Interviewer: The target is a surface-adhesin E family protein from Psychrobacter.

Target sequence: MKKLAILAVAGLMSVTASAKNWALISQTSKADFYIDLDSIDFSGRYPQAFIKYAYNQVRMPAADGIKFNEAVVLHQFDCKSRPMRLKSLSVLYKLNGVVAYHVSSPDDWIIYYLGTASEDITKFICSY

Starting nanobody, numbered sequentially: EVQLVESGGGLVQAGGSLRLSCVASGISDFSDVMAWYRQPPGNERDWVATIHDDSTDYADSVKGRFTVSRDNAKNTLYLQMNSLEPEDTATYYCWDQLFYIWGQGTLVTVSS

Modelled complex:
Amino acid sequence: MKKLAILAVAGLMSVTASAKNWALISQTSKADFYIDLDSIDFSGRYPQAFIKYAYNQVRMPAADGIKFNEAVVLHQFDCKSRPMRLKSLSVLYKLNGVVAYHVSSPDDWIIYYLGTASEDITKFICSY
Amino acid sequence: EVQLVESGGGLVQAGGSLRLSCVASGISDFSDVMAWYRQPPGNERDWVATIHDDSTDYADSVKGRFTVSRDNAKNTLYLQMNSLEPEDTATYYCWDQLFYIWGQGTLVTVSS
């Protein structure tokens, strides 16, 4: 129990504290993309890491009124498939560092797309 | 809540055409990258087409028959499907890279 409690605290710190080692890995006209280098985990069937989507301005859904300028996504990567693919395990949407919305359900696999952030992110992890 | 809503699915005979639409609600603009996927009954979701700014790319099985496009004024993504075949039968989903979200899907059934 002590070891499980320590792991739970570490897991919460990994999710809630933001990663402390954000490295820029891709840029587009609408967002910068960072990886938490300390979160990279190869211990499971699929590598995983936190990716931060830092939007260049506040985004506002017209219908819901939810505002956010950042998303922290826990991604898994399938480095063996061709094309390589990734999926989301969870997403925290934030406005100026404050959580605005949380998606905790794993999503489906997507392939990465050439000339896009998903290519840069996937290739970075799969060559790490 | 940010949502993508697909429409335009239905029953069509082989050789026919359909145009699918995906309208974003709850967001002011689409991302630079949008895609179409499809899930045949009882199978995994497969990539169909991607649009990235002015560039498009297609799965080999649909090249020359399907065209992805978008109308930024209407905040709408399109998939024009021509020369449809029974193996094109699937639920079609749109996907947005910026928000990392899926639509609810629209069913296309191609009968011989």
């Amino acid at each position: 129990m002590k070891k499980l409690a320590i792991l739970a605290v570490a897991g919460l710190m990994s999710v809630t504290a933001s990663a402390k080692n954000w490295a820029l890995i891709s840029q587009t006209s609408k967002a910068d993309f960072y990886i938490d280098l300390d979160s990279i985990d190869f211990s499971g069937r699929y590598p995983q890491a936190f990716i931060k989507y830092a939007y260049n301005q506040v985004r506002m859904p017209a219908a819901d009124g939810i505002k956010f300028n950042e998303a922290v996504v826990l991604h898994q990567f399938d480095c063996k498939s061709r094309p390589m693919r990734l999926k989301s395990l969870s997403v925290l949407y934030k406005l100026n560092g404050v959580v605005a919305y949380h998606v905790s359900s794993p999503d489906d696999w997507i392939i990465y797309y050439l000339g896009t952030a998903s290519e840069d992110i996937t290739k970075f992890i799969c060559s790490y | 809540e940010v949502q993508l809503v697909e429409s335009g699915g239905g029953l069509v005979q082989a050789g026919g055409s359909l145009r699918l639409s995906c309208v974003a609600s709850g967001i002011s603009d689409f991302s630079d990258v949008m895609a179409w996927y499809r899930q045949p009954p009882g199978n995994e979701r497969d990539w169909v087409a991607t649009i990235h700014d002015d560039s498009t790319d297609y799965a080999d099985s649909v090249k020359g028959r399907f065209t992805v496009s978008r109308d930024n004024a209407k905040n709408t993504l399109y998939l024009q499907m021509n020369s449809l075949e029974p193996e094109d039968t699937a639920t079609y989903y749109c996907w947005d890279q910026l928000f990392y979200i899926w639509g609810q899907g629209t069913l296309v059934t191609v009968s011989s």

Designer: All structures and binding effects here are computed predictions, not laboratory measurements.

Interviewer: What does D32K do in the binder's CDR1?

Designer: Computed binding goes down. Asp32 forms a salt bridge with target Lys30 and a hydrogen bond to target Ser29. With lysine, the complex cannot be placed reliably, plausibly because like charges now face each other.

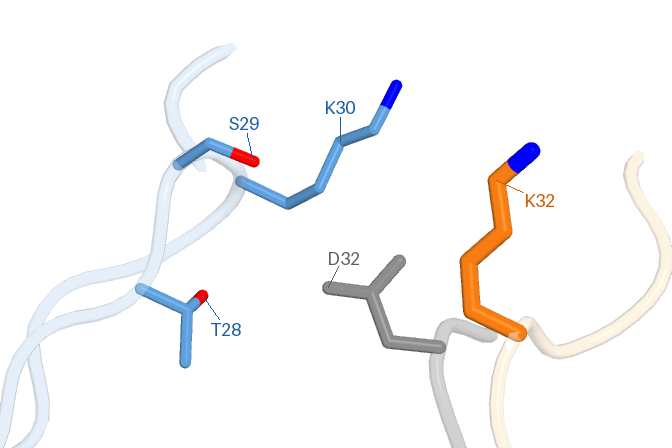
D32K near target Ser29 and Lys30, with the old side chain gray, the new one orange and target residues blue. Dashes in these pictures mark polar contacts in a single prediction; only those that persist from model to model count as bonds in the text.

Interviewer: And D32N together with T50E in CDR2?

Designer: The pair is predicted to be damaging, and the pose is uncertain. Asparagine cannot form the salt bridge, while glutamate puts a charge where Thr50 rests against target Tyr113. Either swap could be responsible.

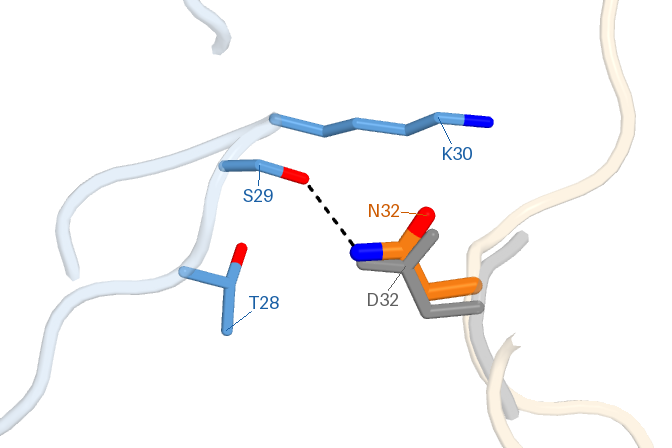
D32N near target Thr28, Ser29 and Lys30.

Interviewer: What about Y100E in CDR3?

Designer: It ranks worse, with no dependable pose. Tyr100 lies against target His75, Ser88 and Ile110 and hydrogen-bonds to the Ser88 backbone. A small, charged glutamate probably cannot replace that broad ring.

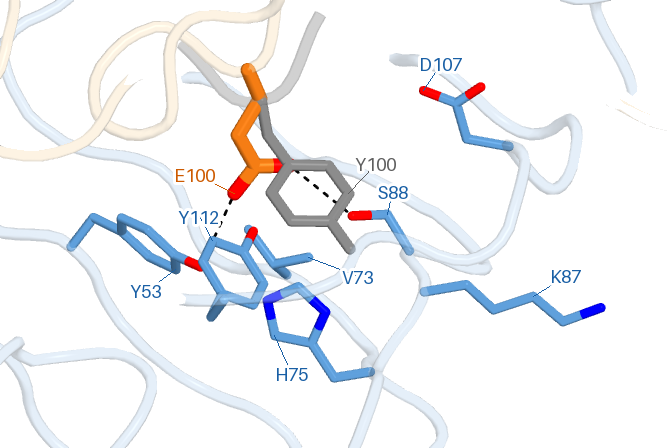
Y100E near target His75, Lys87 and Ser88.

Interviewer: How does Q97E fare in the same loop?

Designer: The modelled interface improves, making this variant the working design. Gln97 hydrogen-bonds to target Ser118; glutamate keeps that bond and also engages the serine's backbone. A carboxylate is a strong acceptor, which may outweigh the contacts that binder Val33, Tyr37 and Trp95 lose with target Tyr113.

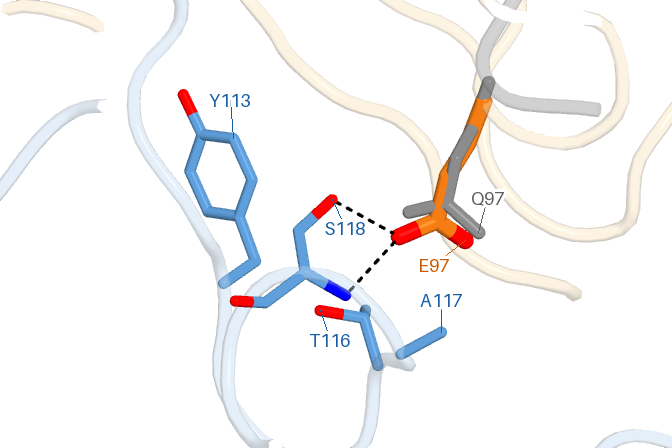
Q97E near target Thr116, Ala117 and Ser118.

Interviewer: What happens with S28T in CDR1?

Designer: Computed binding is essentially unchanged, so the swap is not kept. Ser28 only grazes target Arg59, and threonine makes no lasting contact.

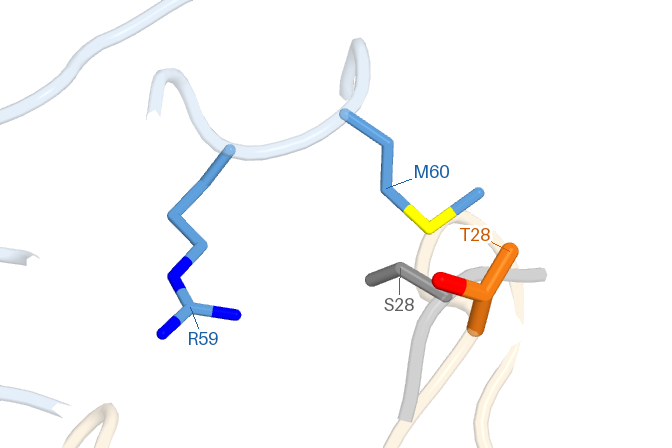
S28T near target Arg59 and Met60.

Interviewer: And nearby G26E?

Designer: It is predicted to be tolerated, without displacing the working design. Gly26 skims target Pro61 and Ala62, while glutamate just brushes Met60 and finds no charged partner.

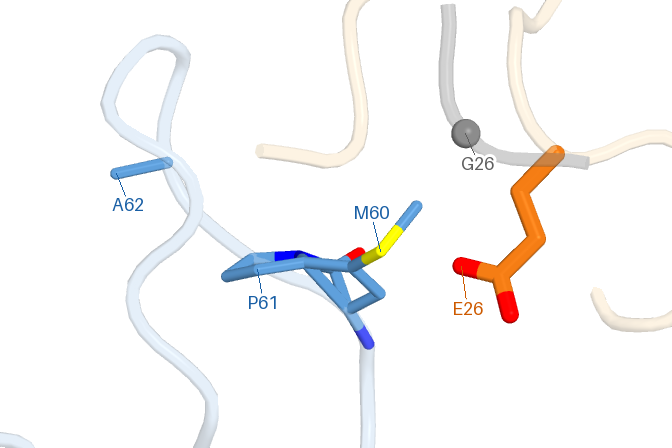
G26E near target Met60, Pro61 and Ala62.

Interviewer: What does D32Q do?

Designer: The modelled interface deteriorates sharply, and no reliable pose emerges. Glutamine can hydrogen-bond but cannot form a salt bridge with target Lys30. Every replacement here removes the negative charge, suggesting that the charge matters.

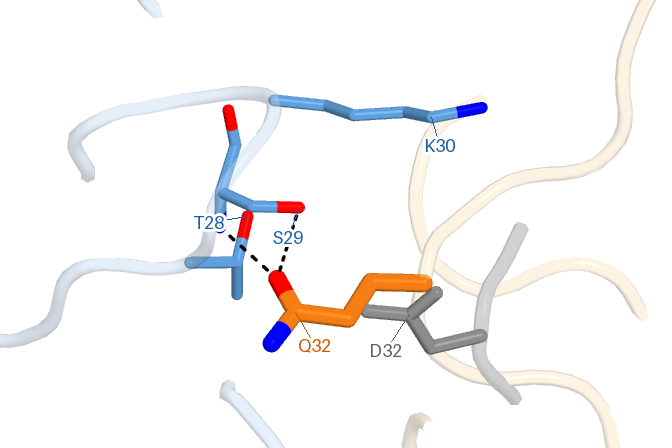
D32Q near target Ser29 and Lys30.

Interviewer: How about L98P in CDR3?

Designer: This variant is predicted to bind more weakly, its placement uncertain. Leu98 nestles against target Lys30 and Tyr55, and its backbone hydrogen-bonds to that tyrosine. Proline shortens the side chain and constrains the backbone, which could disturb both interactions.

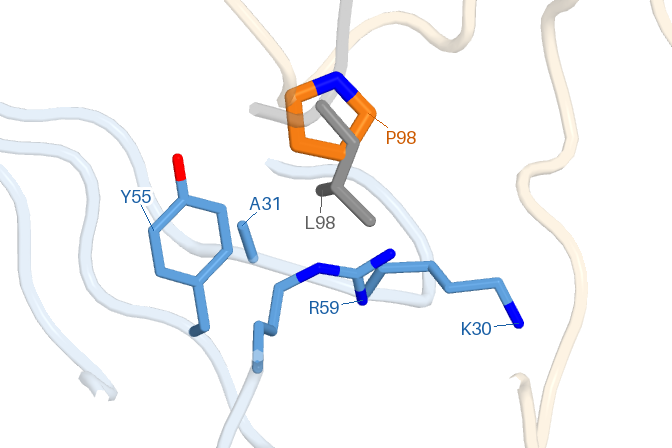
L98P near target Lys30 and Tyr55.

Interviewer: And L98W?

Designer: It ranks far worse. There is no trustworthy pose to inspect, but the indole may be too bulky for leucine's space beside target Lys30 and Tyr55.

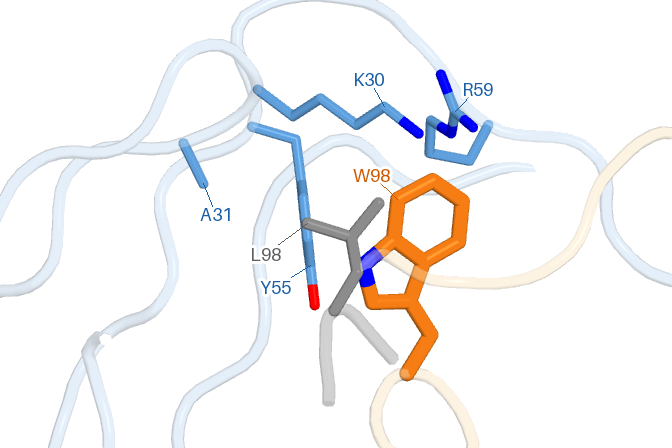
L98W near target Lys30, Ala31 and Tyr55.

Interviewer: What about L98I?

Designer: Computed binding goes down, again without a settled pose. Isoleucine matches leucine in size but branches nearer the backbone, so the fit against target Lys30 and Tyr55 seems to depend on shape.

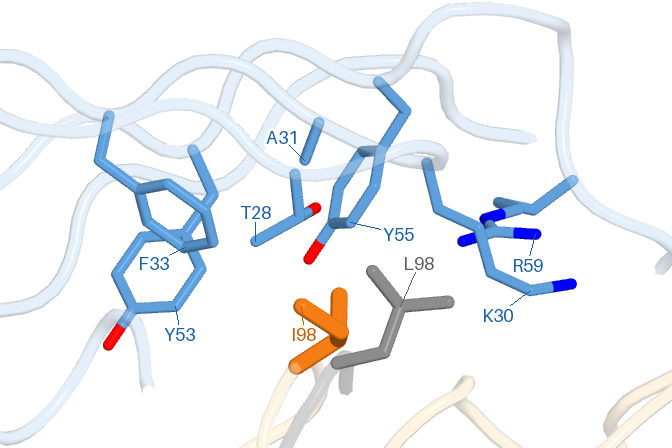
L98I near target Lys30, Phe33 and Tyr55.

Interviewer: What does Y100W do?

Designer: It is predicted to bind much more tightly and joins Q97E in the working design. Just before the swap, Tyr100 touches target Tyr53, His75, Lys87, Ser88 and Ile110 and hydrogen-bonds to the Leu86 backbone. Tryptophan gives up Tyr53 and that bond, but retains the rest, packs against Leu86 and hydrogen-bonds to target Asp107. The larger ring probably covers this surface better while offering the aspartate a donor.

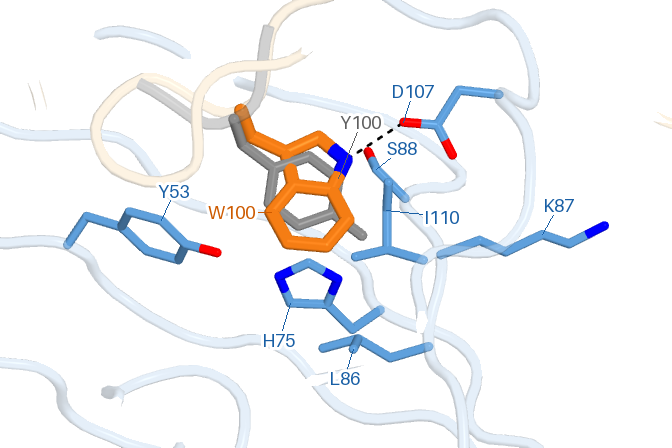
Y100W near target His75, Leu86, Asp107 and Ile110.

Interviewer: How does L98I behave on this new background?

Designer: It still ranks worse and is dropped. Isoleucine keeps the contact with target Lys30 and the backbone bond to Tyr55, but packs against target Phe33 instead of Tyr55. Binder Glu97 gains a bond to the target's Ala117 backbone, apparently too little to compensate.

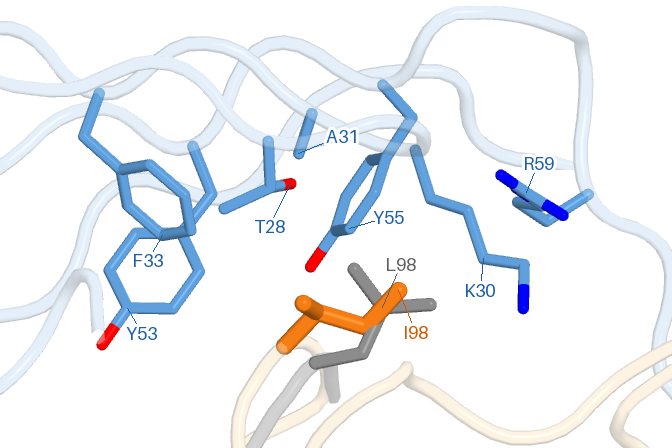
L98I near target Lys30, Phe33 and Tyr55.

Interviewer: What about S28T combined with S55L in CDR2?

Designer: The pair is predicted to be advantageous, and both enter the working design. Binder position 28 has no persistent contact before or after, and position 55 only brushes target Tyr113 either way, so the contacts do not explain the gain. S28T alone was neutral earlier, hinting at the leucine, but S55L is never tested alone.

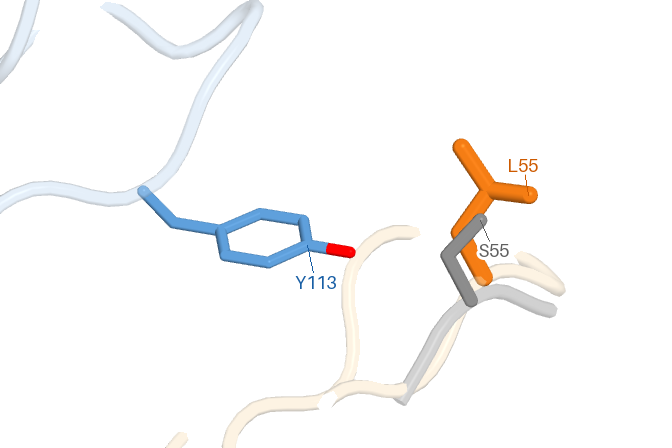
S55L near target Tyr113.

Interviewer: And F99W in CDR3?

Designer: Computed binding goes down steeply. Phe99 sits against target Tyr55, Arg59 and Phe68, with a backbone hydrogen bond to target Tyr93. Tryptophan keeps all but the Tyr55 contact, suggesting that the larger ring fits poorly. Elsewhere, binder Asp32 gains a bond to target Ser29 and binder Trp47 meets target Tyr113, without rescuing the variant.

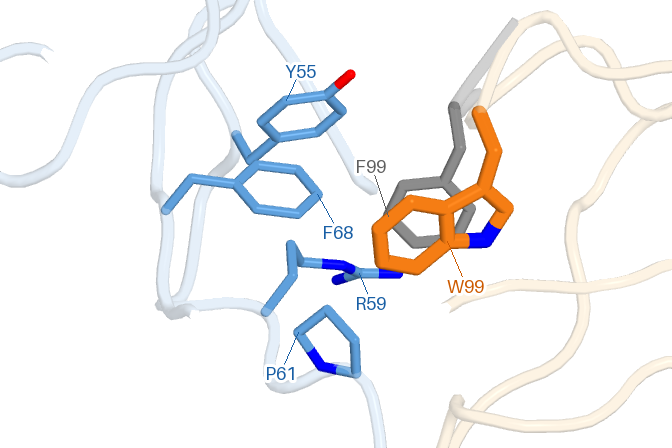
F99W near target Tyr55, Arg59 and Phe68.

Interviewer: What comes of I101V, also in CDR3?

Designer: The modelled interface improves, and the working design takes the swap. Binder Ile101 scarcely reaches target Tyr93, and valine holds no contact. However, binder Val2 gains a backbone hydrogen bond to target Tyr101, so the smaller side chain may help indirectly by letting the N-terminus settle.

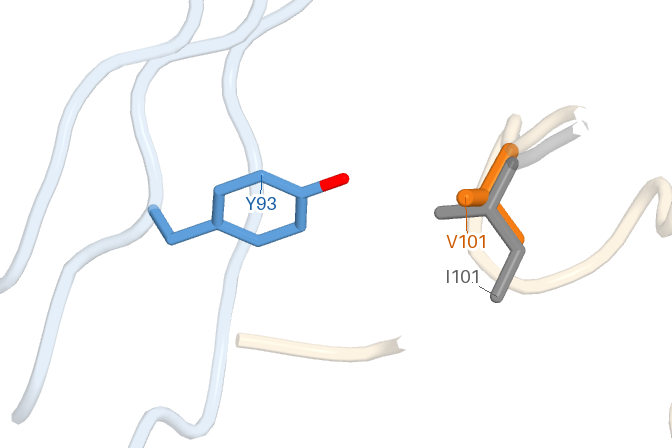
I101V near target Tyr93.

Interviewer: How about D57Y in CDR2 with F99V?

Designer: Together they are predicted to be highly damaging. Binder position 57 leans on target Tyr113 either way. Val99 keeps target Tyr55, Phe68 and the Tyr93 bond but loses Arg59. Binder Val2 also loses its bond to target Tyr101, although a repulsion between binder Glu1 and target Asp64 disappears. Removing the ring beside the arginine is a plausible cause, but the swaps cannot be separated.

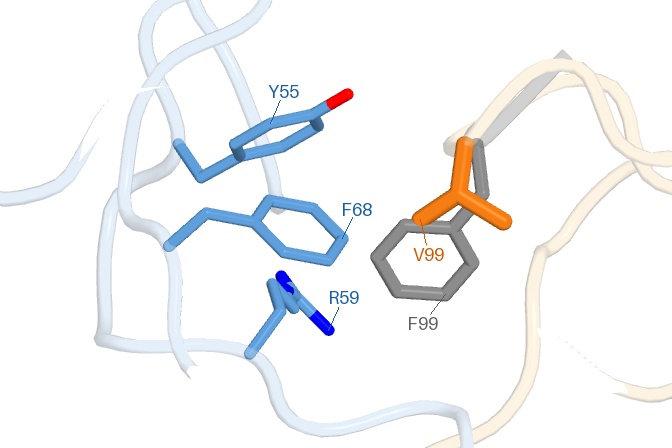
F99V near target Tyr55, Arg59 and Phe68.

Interviewer: And G26K?

Designer: It is predicted to bind more weakly. Gly26 now lightly touches target Met60, Pro61 and Ala62, and lysine grazes only Met60 and Ala62. Such faint contacts do not explain the loss, especially as glutamate was tolerated earlier.

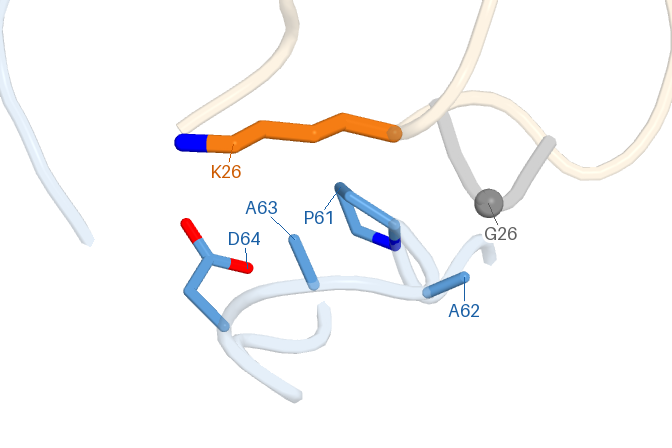
G26K near target Pro61, Ala62 and Asp64.

Interviewer: What about L55F with L98E?

Designer: The variant ranks much worse. Binder Phe55, like leucine, only skims target Tyr113. Glu98 keeps the backbone bond to target Tyr55 and forms a salt bridge with target Arg59, but abandons the packing against Lys30 and Tyr55. Binder Glu1 and Val2 lose their contacts with target Tyr101, and Val2 also leaves target Phe68. The lost packing may outweigh the salt bridge, though neither swap is isolated.

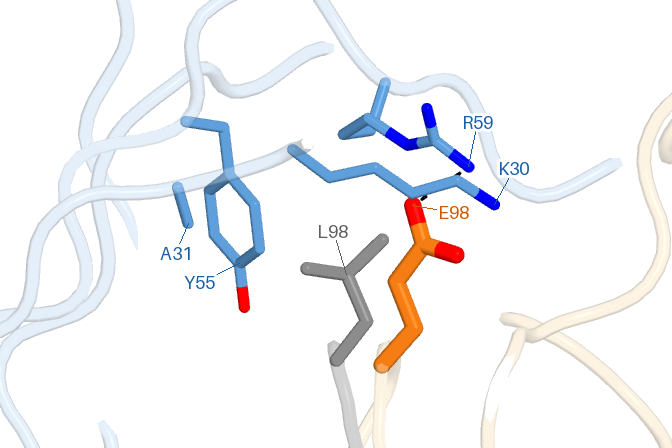
L98E near target Lys30, Tyr55 and Arg59.

Interviewer: Which design is best overall?

Designer: The one carrying S28T, S55L, Q97E, Y100W and I101V. It is predicted to bind far more tightly than the start, with a confidently modelled interface.

Its sequence is: EVQLVESGGGLVQAGGSLRLSCVASGITDFSDVMAWYRQPPGNERDWVATIHDDLTDYADSVKGRFTVSRDNAKNTLYLQMNSLEPEDTATYYCWDELFWVWGQGTLVTVSS

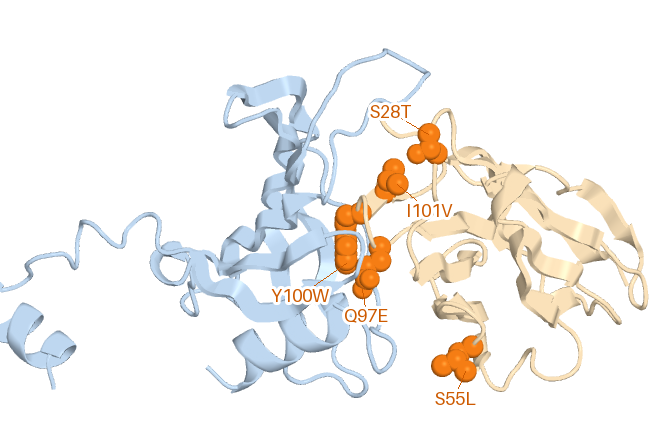
The final complex, with the target pale blue, the binder pale orange and side chains that differ from the start as orange spheres.

Interviewer: What does this target want from a binder?

Designer: The predictions favor a closely fitted CDR3: glutamate at 97 accepting hydrogen bonds from target Ser118, leucine at 98 against target Lys30 and Tyr55, phenylalanine at 99 among target Tyr55, Arg59 and Phe68, and tryptophan at 100 spanning target His75 to Ile110 and bonding to Asp107. The smaller valine is preferred at binder position 101.

In CDR1, they favor aspartate at 32 facing target Lys30. Other modelled supports go untested: binder Asp29 and Arg45 pair with target Arg59 and Asp108, while the framework aromatics Tyr37, Trp47 and Trp102 cover target Ile110 and Ile111.

They argue against removing the charge at binder position 32, reshaping Leu98, resizing Phe99, or placing glutamate at 100 or lysine at 26. Extra bulk is favored only where it fits: tryptophan ranks far better at 100 and far worse at 98 and 99.